# Reading the interface of a minibinder against a TlpA family reductase

The starting design is a 73-residue minibinder that lays two helices against its target, a TlpA family protein disulfide reductase from Bacteroidota. Nothing here was measured in an assay: all structures and effects on binding are computed predictions.

Target sequence: MKKLFFIALLSTFMGFSFAQQAPVAGPAIGEKAPELAFQNPEGKIIKLSDLKGKVVLIDFWAAWCRPCRMENPNVVKAYNKFHSKGFEVFSVSLDGDKASWINAIQADGLIWPYHVSDLMKWQSKAAAIYGVRSIPHTVLVGKDGRIIAKNLRGPALEQALEQIFK

Starting binder sequence: QEFERLLQEYQEMLQEFQEFMEDYEEFINDYENDDDDDDDDYKERKKMDEEYIEYMGEQFYEMQLELLQLALA

At one end of the interface, binder L6, M13, Q59 and M63 pack around target R133, while binder E9 and E66 form salt bridges with it. Binder M13 and M56 touch target S134, and binder E16 pairs with target R153.

Farther along, binder M48, E51, Y52 and Y55 gather around target W64, and binder F20 rests on target P67. Binder D23 and D49 pair with target R66, although binder R45 brings a like charge close to it.

Each trial makes one substitution in the best design so far, initially the starting design.

## Helix 2 and its surroundings

Binder E51 packs against target W64 and forms a salt bridge with target K121. What does E to L at position 51 mean for target engagement?

Engagement is predicted to be much weaker, and the variant has no reliable pose. Leucine offers nonpolar surface to the tryptophan but cannot pair with the lysine, so the lost charge is the likely cause.

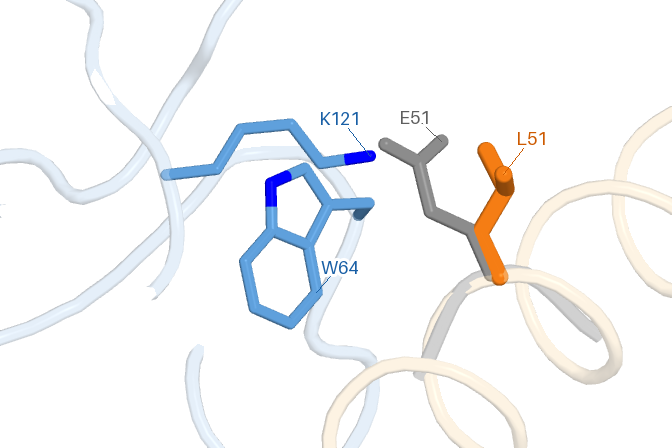
E to L at position 51 is laid onto the earlier pose, with the old side chain gray, the new one orange, and target W64 and K121 blue. Here and below, any dashes link polar atoms that lie close in one sampled model; the description keeps to bonds found in a majority of the models.

Binder M56 rests against target S134. Should M to G at position 56 get priority when choosing binders to make?

No, predicted binding falls sharply, and the binder's placement becomes uncertain. Glycine removes the side chain and tends to loosen helices, and either effect could be responsible.

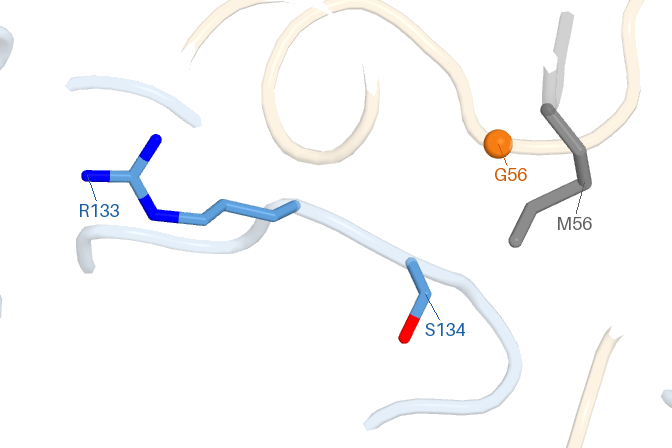
M to G at position 56 is overlaid on the earlier pose beside target R133 and S134.

Binder E62 has no steady contact with the target. Would E to K at position 62 bind better or worse than the best design so far?

It is predicted to bind far worse, with no dependable pose. Reversing the charge may reduce attraction to this arginine-rich site, but no lost contact explains the result.

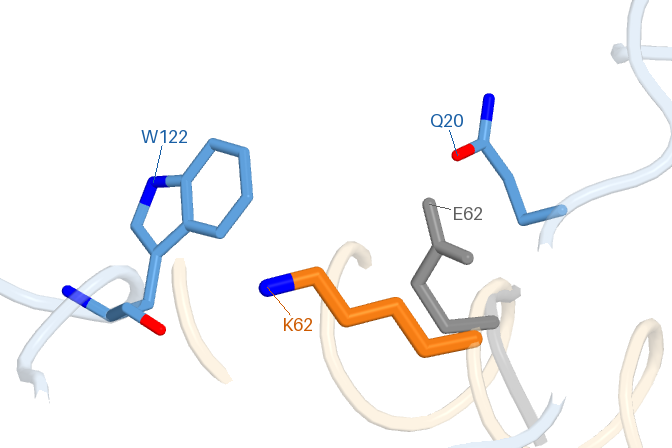
E to K at position 62 appears in the earlier pose with target Q20 and W122.

Binder F60 also lacks a lasting target contact. How would F to L at position 60 affect engagement?

Engagement is expected to weaken greatly, and no clear binding arrangement emerges. The aromatic ring may help the binder's own helices pack together.

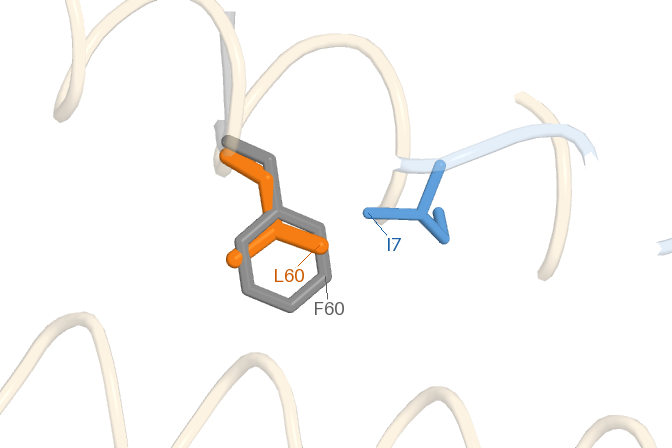
F to L at position 60 is superimposed on the earlier pose near target I7.

Does F to M at position 60, replacing the same noncontacting ring, deserve priority?

No, computed binding again drops steeply, leaving the pose unresolved. Neither branched leucine nor flexible methionine stands in for phenylalanine, suggesting that size or shape matters beyond nonpolar character.

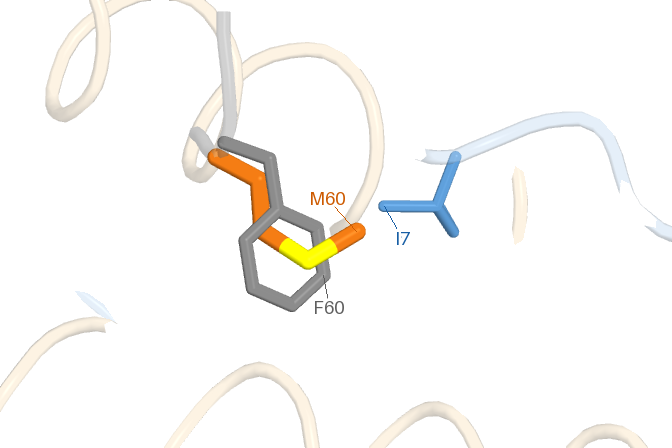
F to M at position 60 is set in the earlier pose with target I7.

Binder I53 has no consistent partner on the target. Would I to F at position 53 bind better or worse?

The prediction is far worse, with no trustworthy placement. A bulkier ring might crowd its neighbors, though the contacts offer no explanation.

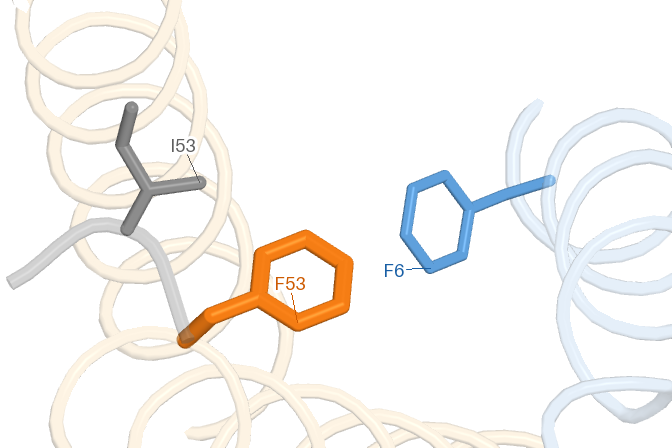
I to F at position 53 is shown with target F6.

## The R66 patch and helix 1

Binder D49 lies against target R66 and forms a salt bridge with it. What follows for engagement from D to H at position 49?

Much weaker engagement is predicted, without a settled pose. Histidine is larger and mostly neutral, so it probably cannot replace the acid as the arginine's partner.

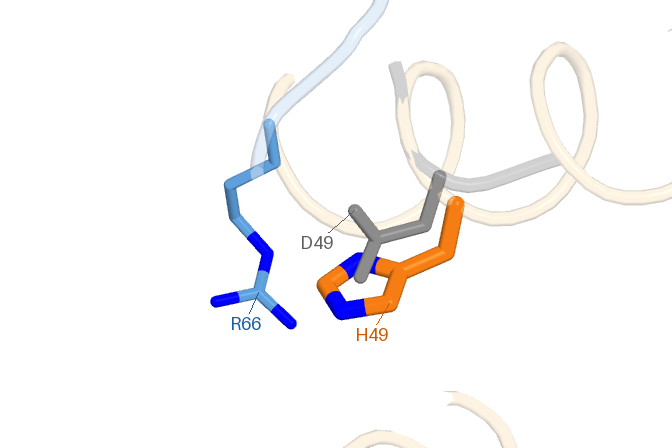
D to H at position 49 is laid onto the earlier pose beside target R66.

Binder F17, on helix 1, makes no regular target contact. Is F to E at position 17 worth prioritizing?

No, modelled binding falls a long way, and the variant cannot be placed reliably. A charge in place of a nonpolar ring may disturb packing within the binder.

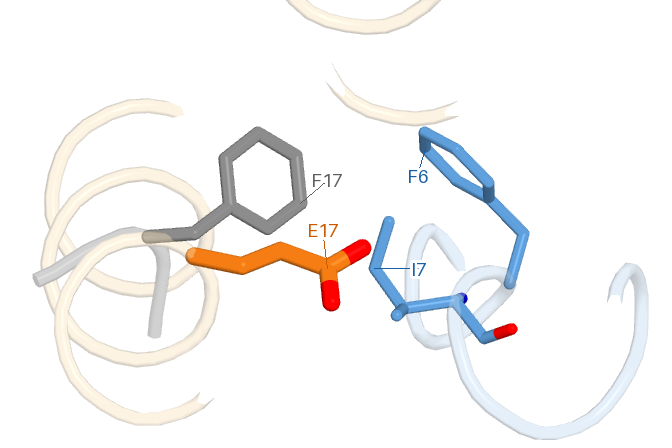
F to E at position 17 appears in the earlier pose with target F6 and I7.

Binder D49 still pairs with target R66 in the best design so far. Would D to N at position 49 bind better or worse?

It is expected to bind far worse, and its pose is uncertain. Asparagine keeps nearly the same shape, so this result and the histidine trial together point to the negative charge.

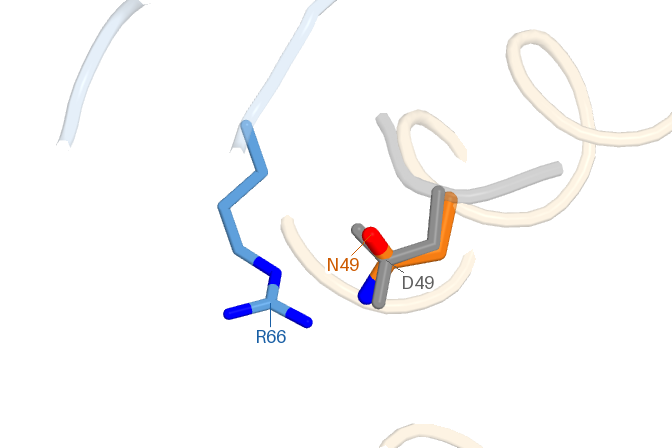
D to N at position 49 is overlaid on the earlier pose next to target R66.

## Around target R133 and W64

Binder E66 forms a salt bridge with target R133. What would E to S at position 66 do to engagement?

Predicted engagement weakens greatly, with no well-defined pose. Serine is probably too short to reach the arginine, and it has no charge to offer.

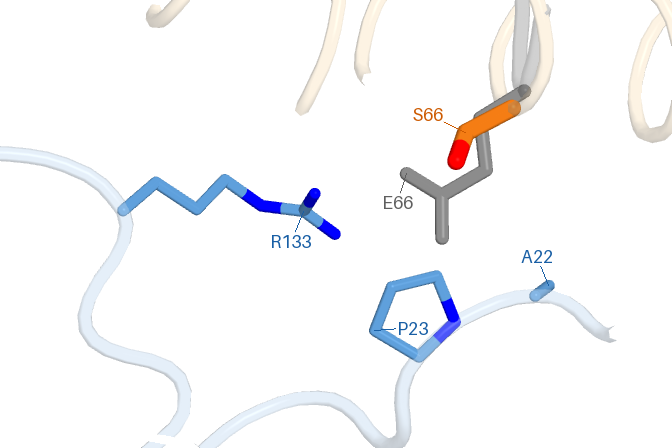
E to S at position 66 is set in the earlier pose with target A22, P23 and R133.

Binder Y61 has no sustained contact with the target. Should Y to A at position 61 be a priority?

No, expected binding drops sharply, and no convincing pose is found. Alanine suits helices, so the missing side chain is the likelier problem, but the contacts do not reveal its role.

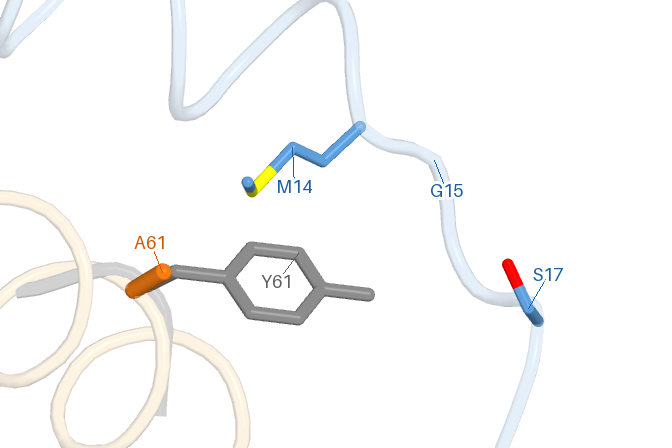
Y to A at position 61 is superimposed on the earlier pose with target M14, G15 and S17.

Binder Y52 nestles against target W64, C65 and P67. Would Y to P at position 52 bind better or worse?

It is predicted to bind far worse, with its placement unresolved. Proline removes the ring and interrupts helical hydrogen bonding, probably harming both packing and backbone shape.

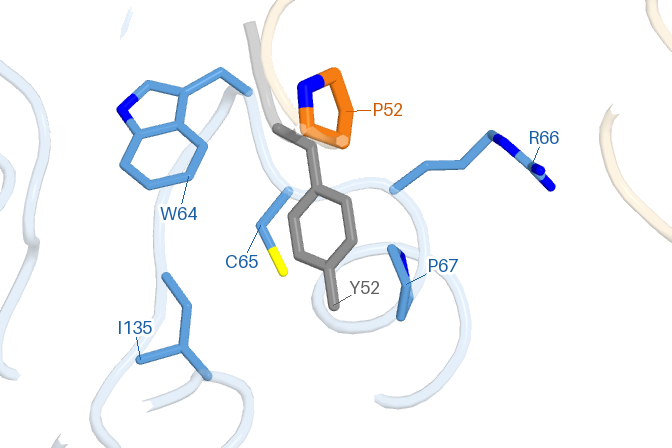
Y to P at position 52 appears in the earlier pose among target W64, C65, R66, P67 and I135.

Binder E51 touches target W64 and pairs with target K121. What is the consequence of E to V at position 51 for engagement?

Computed engagement is much weaker, and the pose is unreliable. As with leucine, the missing charge is the likely cause, and valine also fits helices poorly.

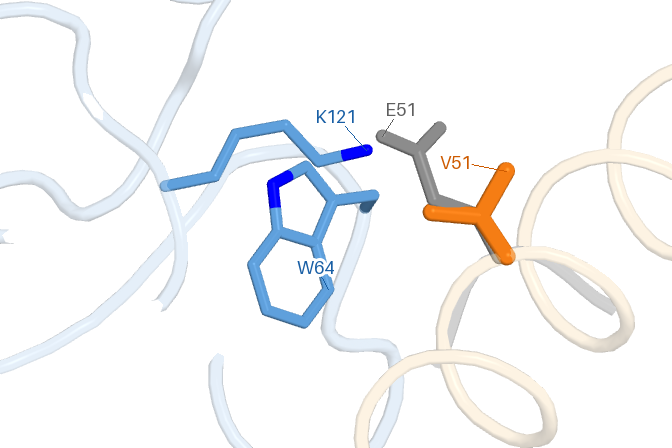
E to V at position 51 is laid onto the earlier pose with target W64 and K121.

Binder Q69, near the end of helix 2, has no steady target partner. Does Q to L at position 69 merit priority?

No, predicted binding falls steeply, and no firm pose emerges. A polar side chain becomes nonpolar, but the contacts do not explain why that costs so much.

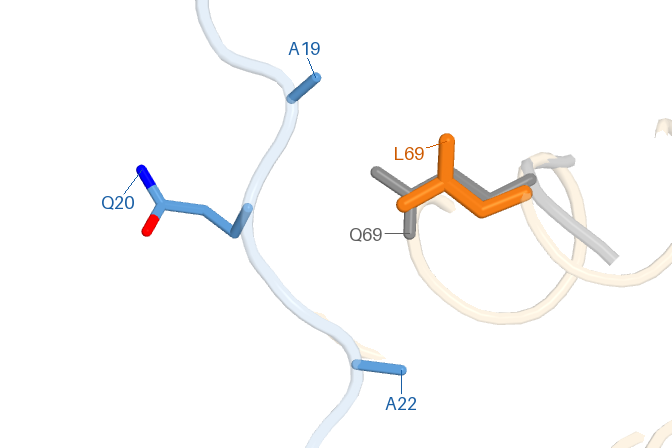
Q to L at position 69 is overlaid on the earlier pose near target A19, Q20 and A22.

Binder M13 sits against target R133 and S134. Would M to I at position 13 bind better or worse?

It is predicted to bind far better, and this substitution is carried forward into the best design so far. Binder I13 touches the same target residues. Isoleucine is more compact and less flexible than methionine, so it may fit this loop more snugly and give up less freedom on binding.

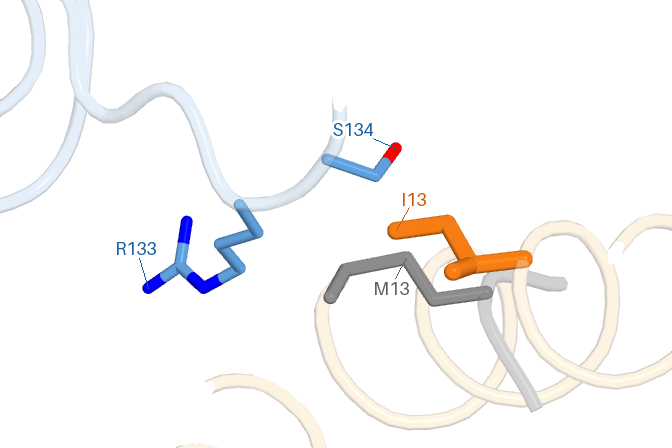
M to I at position 13 is shown against target R133 and S134.

## Along helix 2 from the W64 patch

With I13 in place, binder E51 still meets target W64 and K121. How would E to Q at position 51 change engagement?

Engagement is predicted to be much weaker, with no secure pose. Glutamine keeps glutamate's length and is still polar, making this the clearest sign that the salt bridge matters.

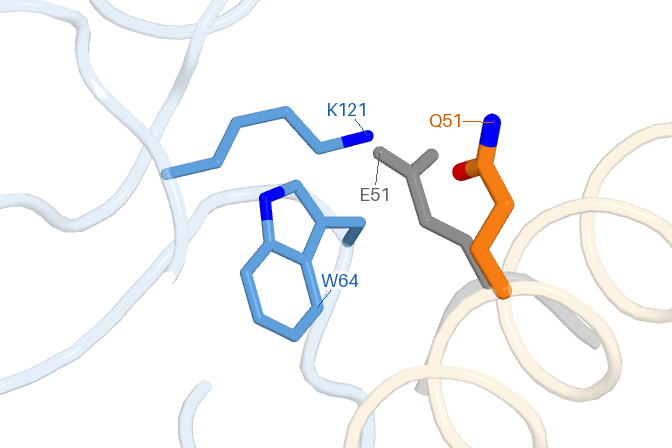
E to Q at position 51 is set in the earlier pose beside target W64 and K121.

Binder Y52 contacts target W64, C65 and P67, and now also hydrogen bonds to the backbone of target I135. Should Y to F at position 52 be prioritized?

No, modelled binding drops greatly, and the pose becomes doubtful. Phenylalanine lacks only the hydroxyl, which suggests that the hydrogen bond is important. Proline could not supply it either.

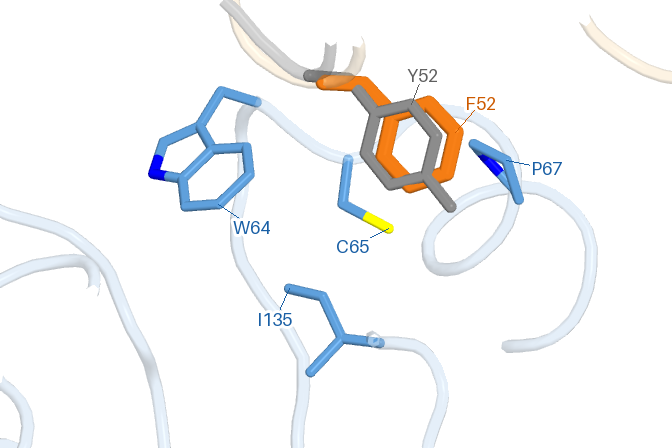
Y to F at position 52 appears in the earlier pose with target W64, C65, P67 and I135.

Would E to W at position 51, replacing the glutamate that meets target W64 and K121, bind better or worse?

The prediction is far worse, again without a reliable pose. The large ring may crowd the site, but lost charge is what all four replacements here share.

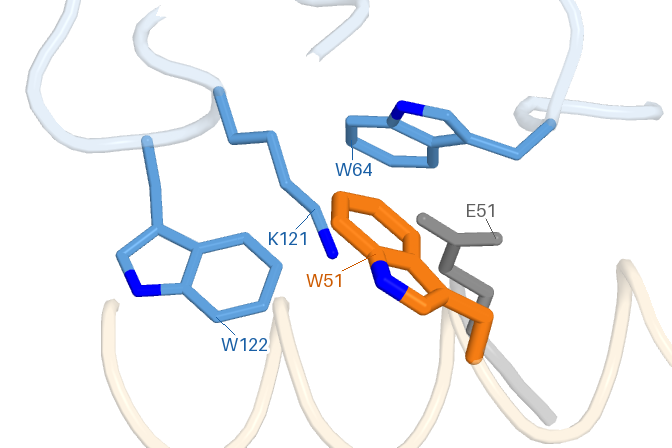
E to W at position 51 is superimposed on the earlier pose with target W64, K121 and W122.

Binder Q64 makes no lasting target contact. What does Q to E at position 64 mean for engagement?

Stronger engagement is predicted, and the substitution is kept. Binder E64 has no steady target partner either, so direct contact does not explain the gain. The added negative charge may help attract the basic site from a distance.

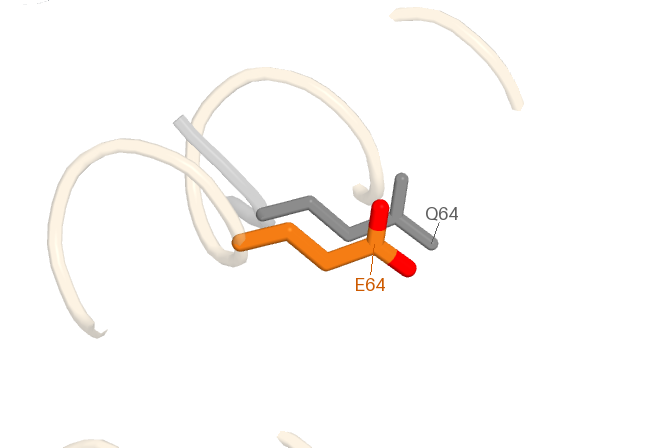
Q to E at position 64 is shown with no target residue close enough to draw.

## The whole interface

The overall best design carries M to I at position 13 and Q to E at position 64. It is predicted to bind far better than the start, and its interface is modelled with confidence.

Final binder sequence: QEFERLLQEYQEILQEFQEFMEDYEEFINDYENDDDDDDDDYKERKKMDEEYIEYMGEQFYEMELELLQLALA

The starting contacts persist, joined by the hydrogen bond from binder Y52. Binder E54 now touches target W122, and binder Y55 reaches target S134 and I135 as well as W64 and W122. Binder L65, L68 and Q69 meet target F13, L10 and M14, respectively, although no trial isolates the value of these contacts.

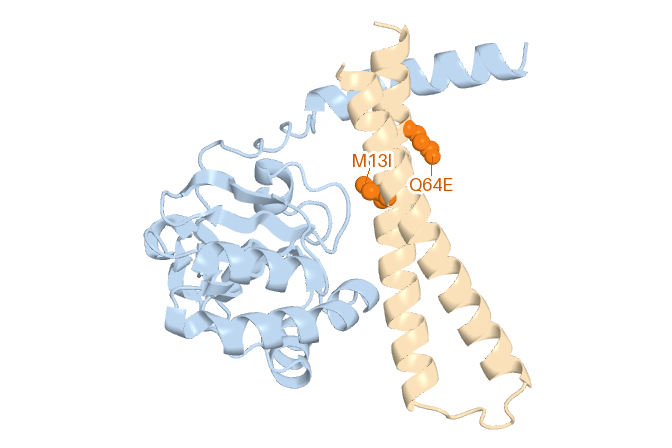
The final complex shows the target in pale blue and the binder in pale orange, with the side chains changed at positions 13 and 64 as orange spheres.

## What this target wants from a binder

The predictions favor acidic side chains facing the target's basic ones: binder D49 at target R66, binder E51 at target K121, and binder E66 at target R133. They favor tyrosine at binder position 52, with its ring against target W64, C65 and P67 and its hydroxyl available to the backbone of target I135. Compact, nonpolar isoleucine is preferred to methionine at binder position 13, and glutamate to glutamine at position 64.

They disfavor neutralizing those salt-bridging acids, even with similar amides at positions 49 and 51, and placing proline or phenylalanine at position 52 or glycine at 56. They also favor keeping binder F17, I53, F60, Y61, E62 and Q69. None had a steady target contact when tested, yet every replacement tried sharply lowered predicted binding.